Side-chain replacements in a nanobody against a SnoaL-like protein

The target was a SnoaL-like domain-containing protein from Actinomycetes.

Target sequence: MSENKRTVERYLDGFRKNDHAQILSCLTDDITWTVYGAFKLSGKQAYDEAIDGPGFIQPPTLDLVRMVEQDDVIMAELTGEARRTDGSVMRMSMAEVFVMRGGLIAERRAWVIELKENDHR

Starting nanobody, numbered sequentially along the chain: EVQLLESGGGEVQPGGSLRLSCAASGFDFGNPLISWYRQAPGKQREWVSVIEGSGGTEYAESVKGRFTISRDNAKNTLYLQMSSLRAEDTAVYYCAKIVIYWQLYEIYWGQGTLVTVKP

In silico complex, binder last:
Amino acid sequence: MSENKRTVERYLDGFRKNDHAQILSCLTDDITWTVYGAFKLSGKQAYDEAIDGPGFIQPPTLDLVRMVEQDDVIMAELTGEARRTDGSVMRMSMAEVFVMRGGLIAERRAWVIELKENDHR
Amino acid sequence: EVQLLESGGGEVQPGGSLRLSCAASGFDFGNPLISWYRQAPGKQREWVSVIEGSGGTEYAESVKGRFTISRDNAKNTLYLQMSSLRAEDTAVYYCAKIVIYWQLYEIYWGQGTLVTVKP
């Protein structure tokens, strides 16, 4: 498994553990994060502030369906679930592009789709 | 309950300037992200700009260099200073609170304020 894929796996593992230090260690200082249709953020401080979720009970279930790499770009297909403090469950399907630099994530571009009750389980 | 009320919309000539305001109220003021979106007639709503609790800002490429987002925490108010306005900037502008949790997000919308850039 490539160094870049190991970095992305370590990054995803950080989210499963809610480990900010592990997540940030996988990123370049000038990291950019785009969620298409929603927002764009730059830098580790913004990233760290953005990954806290006071409305959720525990780390999400994140399932890596597949990860493919060409040159310095990794594309990942993910599914996930997170439980809110009111007991409701948010389900999602995600496609992500990671542009790597020096074994770290320099750019993350994401398409995140919340799944409705009957959408493609 | 989070409430967001936009104001400051109106008609302006191309190249003109306008300042939008968003009065925010609610029971929880520890919000890291407040944003502007816009929806032109017949188009989908699109992201314009975001400001973080730490003051960091980001902009859509179409407005970068022309729009400036800011916040006044004492007044609990978000601003969008728009300059060098163009016809394609005509839209209903929405203030929004973004709650992010890892790779999930939810958006709480304001009611919108109309900006019209006349030819």

All structures and binding outcomes described here came from prediction, and none was measured.

1. The Y101N form of the binder was predicted to grip the target more tightly than the starting design, and it became the running best. With Tyr101 in CDR3, the nanobody had no reliable placement on the target. With Asn101 it settled into one, the new side chain resting against target Phe56. A small, neutral amide may have fitted where the aromatic ring could not.

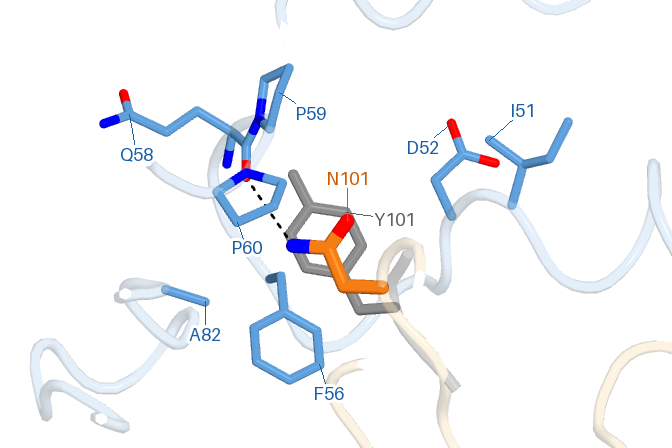
Y101N near target Phe56, Gln58 and Pro60, with the old side chain in gray, the new one in orange and target residues in blue. In every panel, a dashed line is a polar contact in that particular model; a bond that most other predictions lack is treated as absent in the text.

2. The call on E58D was a predicted loss of affinity, and the candidate was set aside. In CDR2, Glu58 had lain against target Lys40 and Leu41 and hydrogen-bonded to Ser42. With Asp58, the binder's position became uncertain. Since the charge was unchanged, the shorter reach of aspartate was a plausible cause in this background.

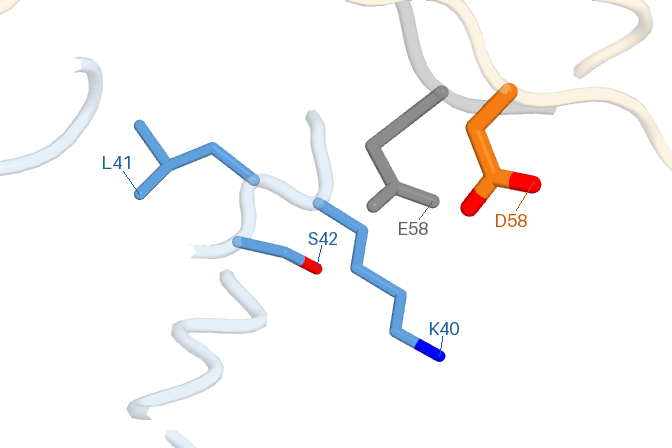
E58D beside target Lys40, Leu41 and Ser42.

3. Together, E58Y and V99M seemed to diminish predicted affinity sharply, and neither was kept. Binder Glu58 had held target Lys40 through Ser42, while Val99 in CDR3 had touched target Gly53 and Phe56. The candidate had no dependable binding geometry, and either of the larger side chains could have been responsible.

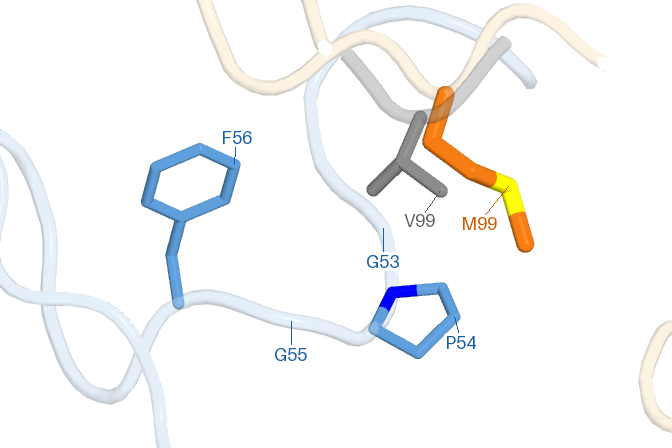
V99M beside the target loop from Gly53 to Phe56.

4. The N101E form was predicted to hold the target far less tightly, so Asn101 stayed. The arrangement in which it met target Phe56 gave way to no convincing alternative. As both tyrosine and glutamate had fared worse than asparagine, this position appeared to prefer a compact, uncharged residue.

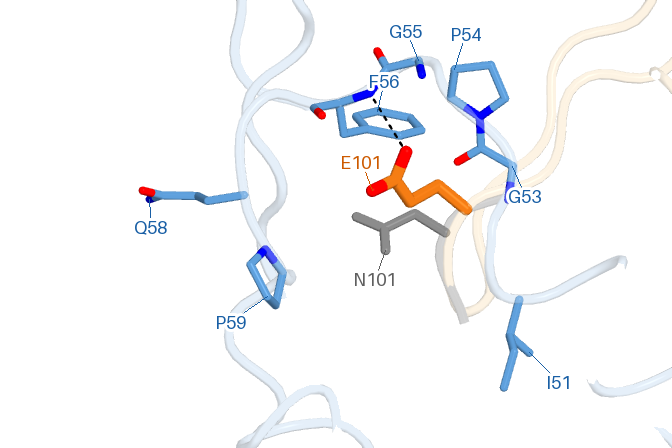
N101E among target Gly53, Phe56 and Gln58.

5. For E52V, the prediction was a gain in affinity, and the replacement was carried forward. Glu52 in CDR2 had touched target Leu41 and Ala46, but its carboxylate lay close to that of target Glu49. Val52 retained the Ala46 contact without the charge. The backbones of binder Gly53 and Ser54 now hydrogen-bonded to Glu49, and binder Leu33 reached target Ala50. Relief of repulsion probably let the loop close in.

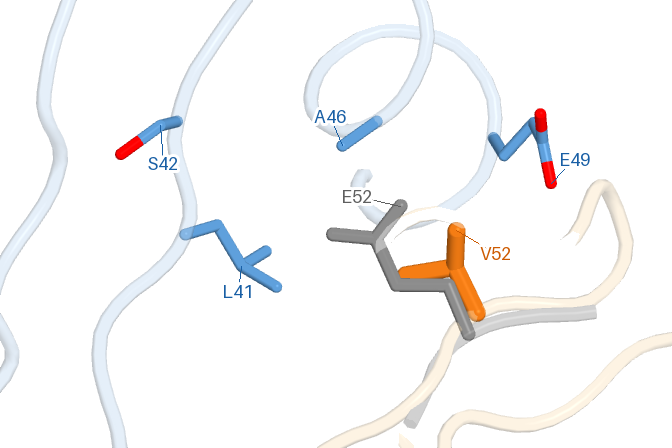
E52V near target Leu41, Ala46 and Glu49.

6. The pair V52Y and I98V appeared to lower computed affinity and was dropped. Binder Tyr52 kept target Ala46, reached Leu41 and bonded to the Ser42 backbone, while Val98 in CDR3 met target Phe39 as isoleucine had. CDR3 gained contacts elsewhere, but binder Leu33 left target Leu41 and Ala50, and binder Trp47 left target Ala38. Those losses may have outweighed the gains, though neither replacement was tested alone.

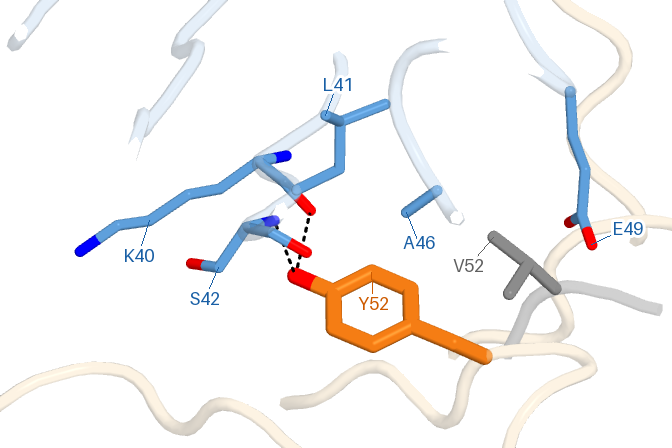
V52Y near target Leu41, Ser42 and Ala46.

7. The W102D form was predicted to grip about as tightly as the running best, which stayed in place. Trp102 in CDR3 had spread across target Phe15, Asn18, Ile23, Ile51, Asp52, Gln58 and Pro60, hydrogen-bonding to Gln58. Asp102 kept only Phe15, Pro60 and a main-chain hydrogen bond with Ile51. The broad footprint of the indole apparently brought little net benefit.

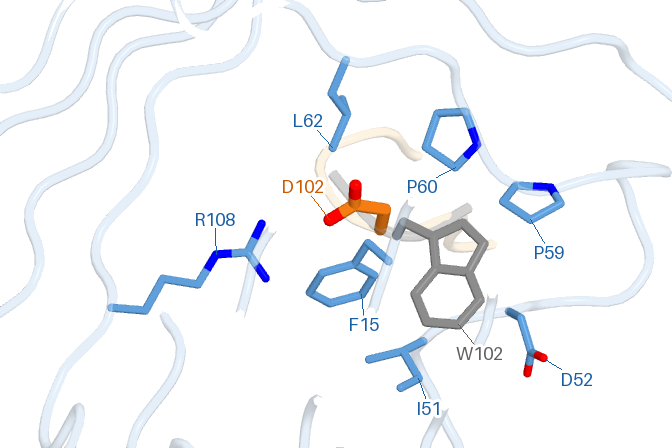
W102D among target Phe15, Ile51 and Pro60.

8. The call on W102S was a predicted affinity gain, making this candidate the running best. Like aspartate, Ser102 preserved the contacts with target Phe15 and Pro60 and the main-chain bond to Ile51. In addition, binder Val52 met target Glu49, and binder Gln103 met target Arg108. Serine may have allowed the backbone pairing without the bulk of tryptophan or the cost of burying a charge.

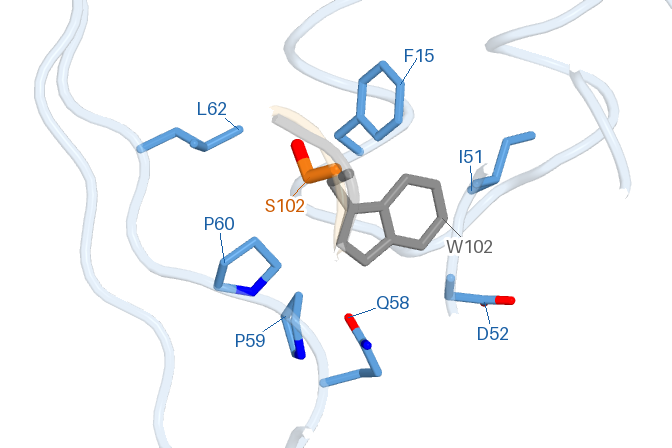
W102S among target Phe15, Ile51, Gln58 and Pro60.

9. G53I seemed to leave predicted affinity intact and was not adopted. In CDR2, Ile53 kept the backbone hydrogen bond that glycine had made to target Glu49 and also leaned against that residue. Binder Leu104 gained target Met94, while binder Tyr105 lost target Phe39. These small changes may have cancelled out.

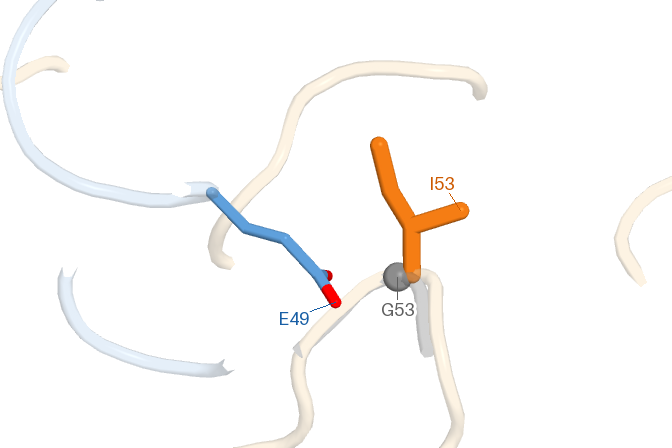
G53I beside target Glu49.

10. The form carrying Q103F and L104A was predicted to bind more tightly, and both CDR3 replacements were kept. Gln103 had touched target Leu62, Met94 and Arg108, and Phe103 extended this to Leu12, Phe15 and Glu96. Leu104 had met target Pro60, Met90 and Met92, whereas Ala104 met Phe56 and Met92. An aromatic ring plausibly suited the largely nonpolar pocket, but this candidate could not separate the two effects.

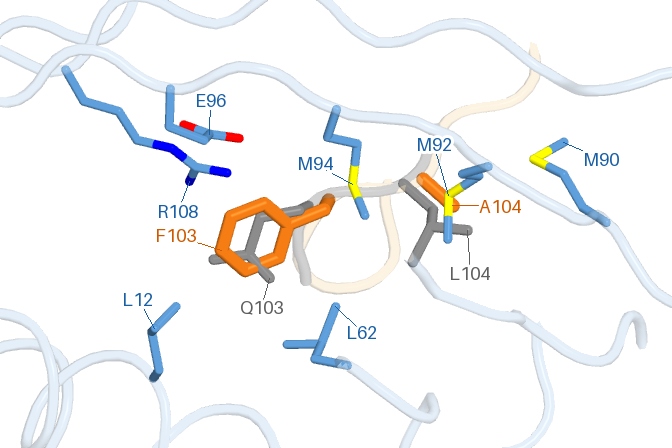
Q103F and L104A near target Leu12, Leu62, Met92 and Met94.

11. For P32A with E58D, the forecast was higher affinity, and the pair entered the running best. Neither proline nor alanine at position 32 in CDR1 made lasting contact with the target. Binder Asp58 preserved glutamate's contacts with target Lys40, Leu41 and Ser42 and added a hydrogen bond to the Ser42 backbone. E58D alone had been unfavorable in candidate 2, so either the intervening replacements had changed its fit or P32A contributed indirectly.

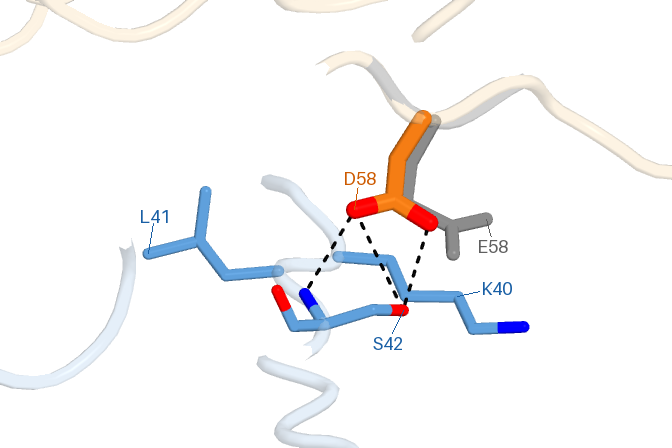
E58D against target Lys40, Leu41 and Ser42.

12. I98E with I100L appeared to reduce modelled affinity greatly, and both isoleucines were retained. In CDR3, Glu98 still touched target Phe39, and Leu100 still met target Trp33, Phe39 and Ala50 and paired with the backbone of target Gly53. Framework Tyr37, however, lost its hydrogen bond to target Ala38. The contacts hardly explained so large an effect, although a carboxylate against an aromatic face or the different branching of leucine could have been costly.

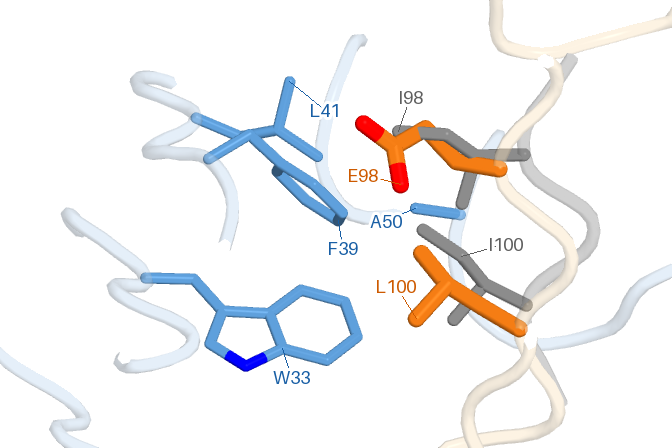
I98E and I100L near target Trp33, Phe39 and Ala50.

13. The V52R form was predicted to hold the target less tightly and was discarded. Binder Val52 had touched target Ala46 and Glu49, but Arg52 kept only Ala46 and formed no salt bridge. The backbone bonds from binder Gly53 and Ser54 to Glu49 disappeared, as did that from binder Ser102 to target Arg108. Taken with glutamate and tyrosine, arginine suggested that large side chains fitted poorly here whatever their charge.

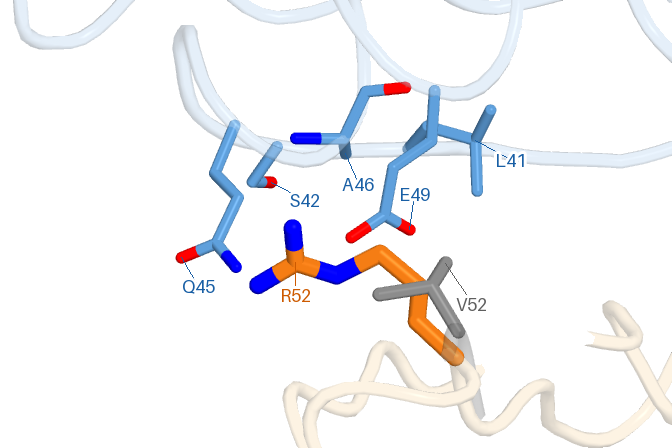
V52R near target Ala46 and Glu49.

14. The call on S102W was a predicted affinity loss, leaving serine in place. By now binder Ser102 touched target Phe15 and formed hydrogen bonds with Ala50, Ile51 and Arg108. Trp102 added contact with target Pro60 but gave up the main-chain bond to Ala50 and the side-chain bond to the Ile51 backbone. As in candidate 8, a small hydroxyl-bearing residue seemed the better fit.

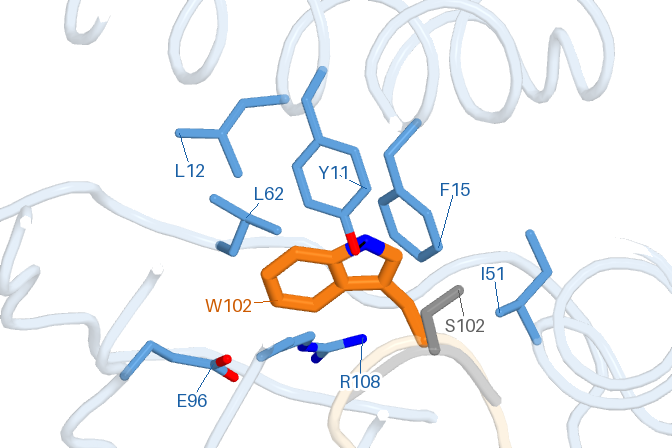
S102W among target Phe15, Ile51 and Arg108.

15. V50Q with E106Y seemed to weaken predicted binding, and the running best was unchanged. In CDR2, Val50 had rested on target Leu41, whereas Gln50 turned to Ser42 and bonded to its backbone. In CDR3, Tyr106 touched target Phe56 and Arg84 but lacked the salt bridge that Glu106 had made with Arg84. Framework Trp47 also lost target Ala38 and Phe39, and framework Tyr37 lost its bond to Ala38. Either replacement could have accounted for the decline.

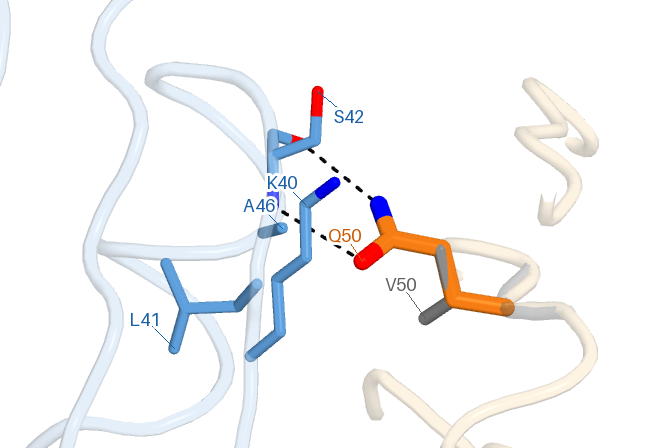
V50Q near target Leu41 and Ser42, with the old binder superimposed on the new pose.

16. The D58Y form was predicted to grip far less tightly and was rejected. Binder Asp58 had lain along target Lys40 through Ser42, bonding to both the side chain and the backbone of Ser42. Tyr58 touched target Ser42 and Ala46 without those bonds, and binder Leu33, Trp47 and Val52 lost packing. New contacts elsewhere apparently could not make up for the polar anchor.

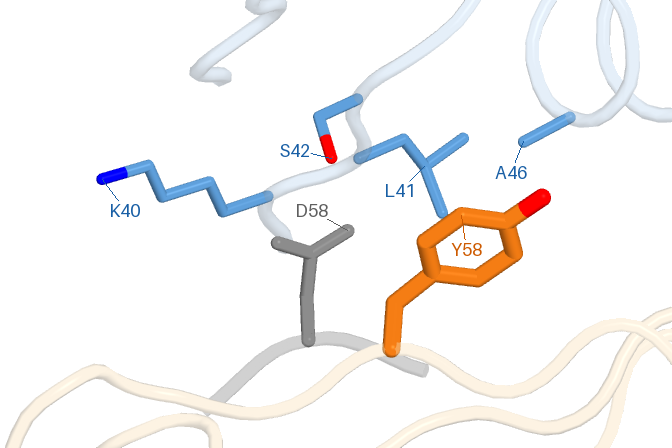
D58Y near target Lys40, Leu41, Ser42 and Ala46.

17. For G53I with A104L, the prediction was stronger binding, and both were carried forward. Binder Ile53 again added packing on target Glu49. Binder Leu104 kept alanine's contacts with target Phe56 and Met92 and also reached Met90, while binder Asn101 gained a hydrogen bond to the backbone of target Gly53. G53I alone had been neutral, which pointed toward leucine filling the methionine-rich patch, although that comparison came from an earlier background.

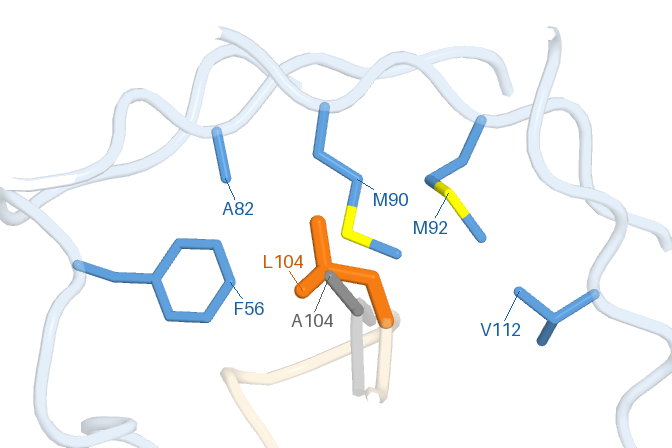
A104L among target Phe56, Met90 and Met92.

18. S54D appeared to diminish computed affinity severely and was not kept. Ser54 in CDR2 had touched target Gln45 and bonded to Glu49 through both backbone and hydroxyl. Asp54 gained a bond to Gln45 and kept the backbone bond, but put a negative charge beside Glu49 where the hydroxyl had been. Binder Val99 and Asn101 also lost contacts with the target loop. Exchanging a hydrogen-bond donor for a repelling charge was the likely cause.

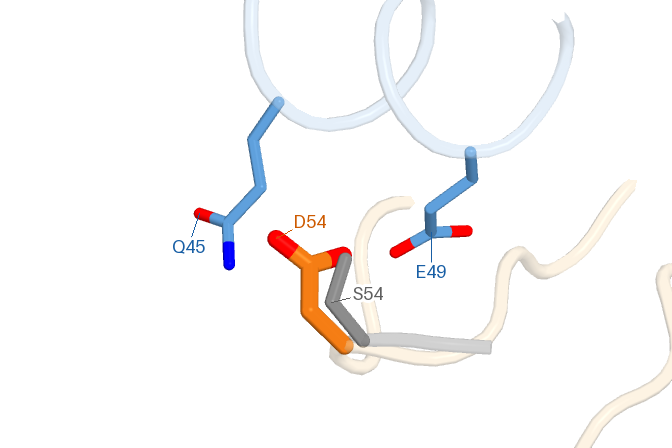
S54D beside target Gln45 and Glu49.

The best design overall was candidate 17, which carried P32A, E52V, G53I, E58D, Y101N, W102S and Q103F. It had a confidently modelled interface and was predicted to bind far better than the starting nanobody.

Final sequence: EVQLLESGGGEVQPGGSLRLSCAASGFDFGNALISWYRQAPGKQREWVSVIVISGGTDYAESVKGRFTISRDNAKNTLYLQMSSLRAEDTAVYYCAKIVINSFLYEIYWGQGTLVTVKP

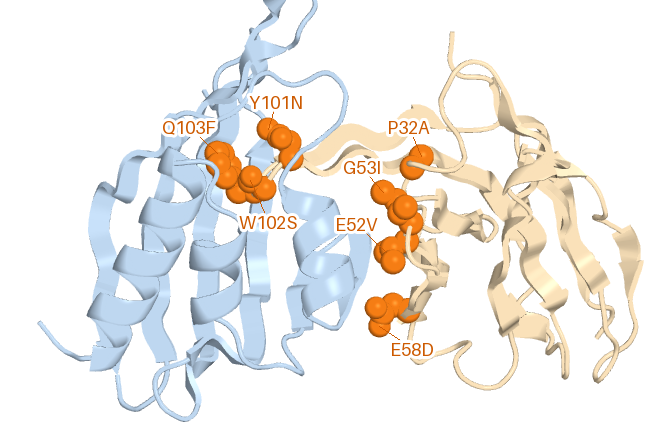
The whole final complex, with the target in pale blue, the binder in pale orange and the side chains that differ from the start as orange spheres.

Against this target, the predictions favored a CDR3 with small, neutral polar residues between hydrophobic ones. Binder Asn101 hydrogen-bonded to target Gly53 and Gln58, and binder Ser102 to target Ala50, Ile51 and Arg108. On one side, binder Ile98, Val99 and Ile100 covered target Trp33, Phe39 and Phe56. On the other, binder Phe103 and Leu104 met target Leu62, Met90, Met92 and Met94, and binder Glu106 paired with target Arg84. These flanking positions were changed only in paired replacements, so their individual preferences were less certain.

In CDR2, the predictions favored compact nonpolar residues at positions 50 and 52 against target Leu41 and Ala46, a hydroxyl at 54 for target Glu49, and a carboxylate at 58 for target Ser42. They disfavored acidic residues near target Glu49, bulk at binder positions 52, 101 and 102, and tyrosine at 58. Several weaker candidates also loosened the hold of framework Tyr37 or Trp47 on target Ala38, suggesting that a new contact was seldom worth disturbing that footing.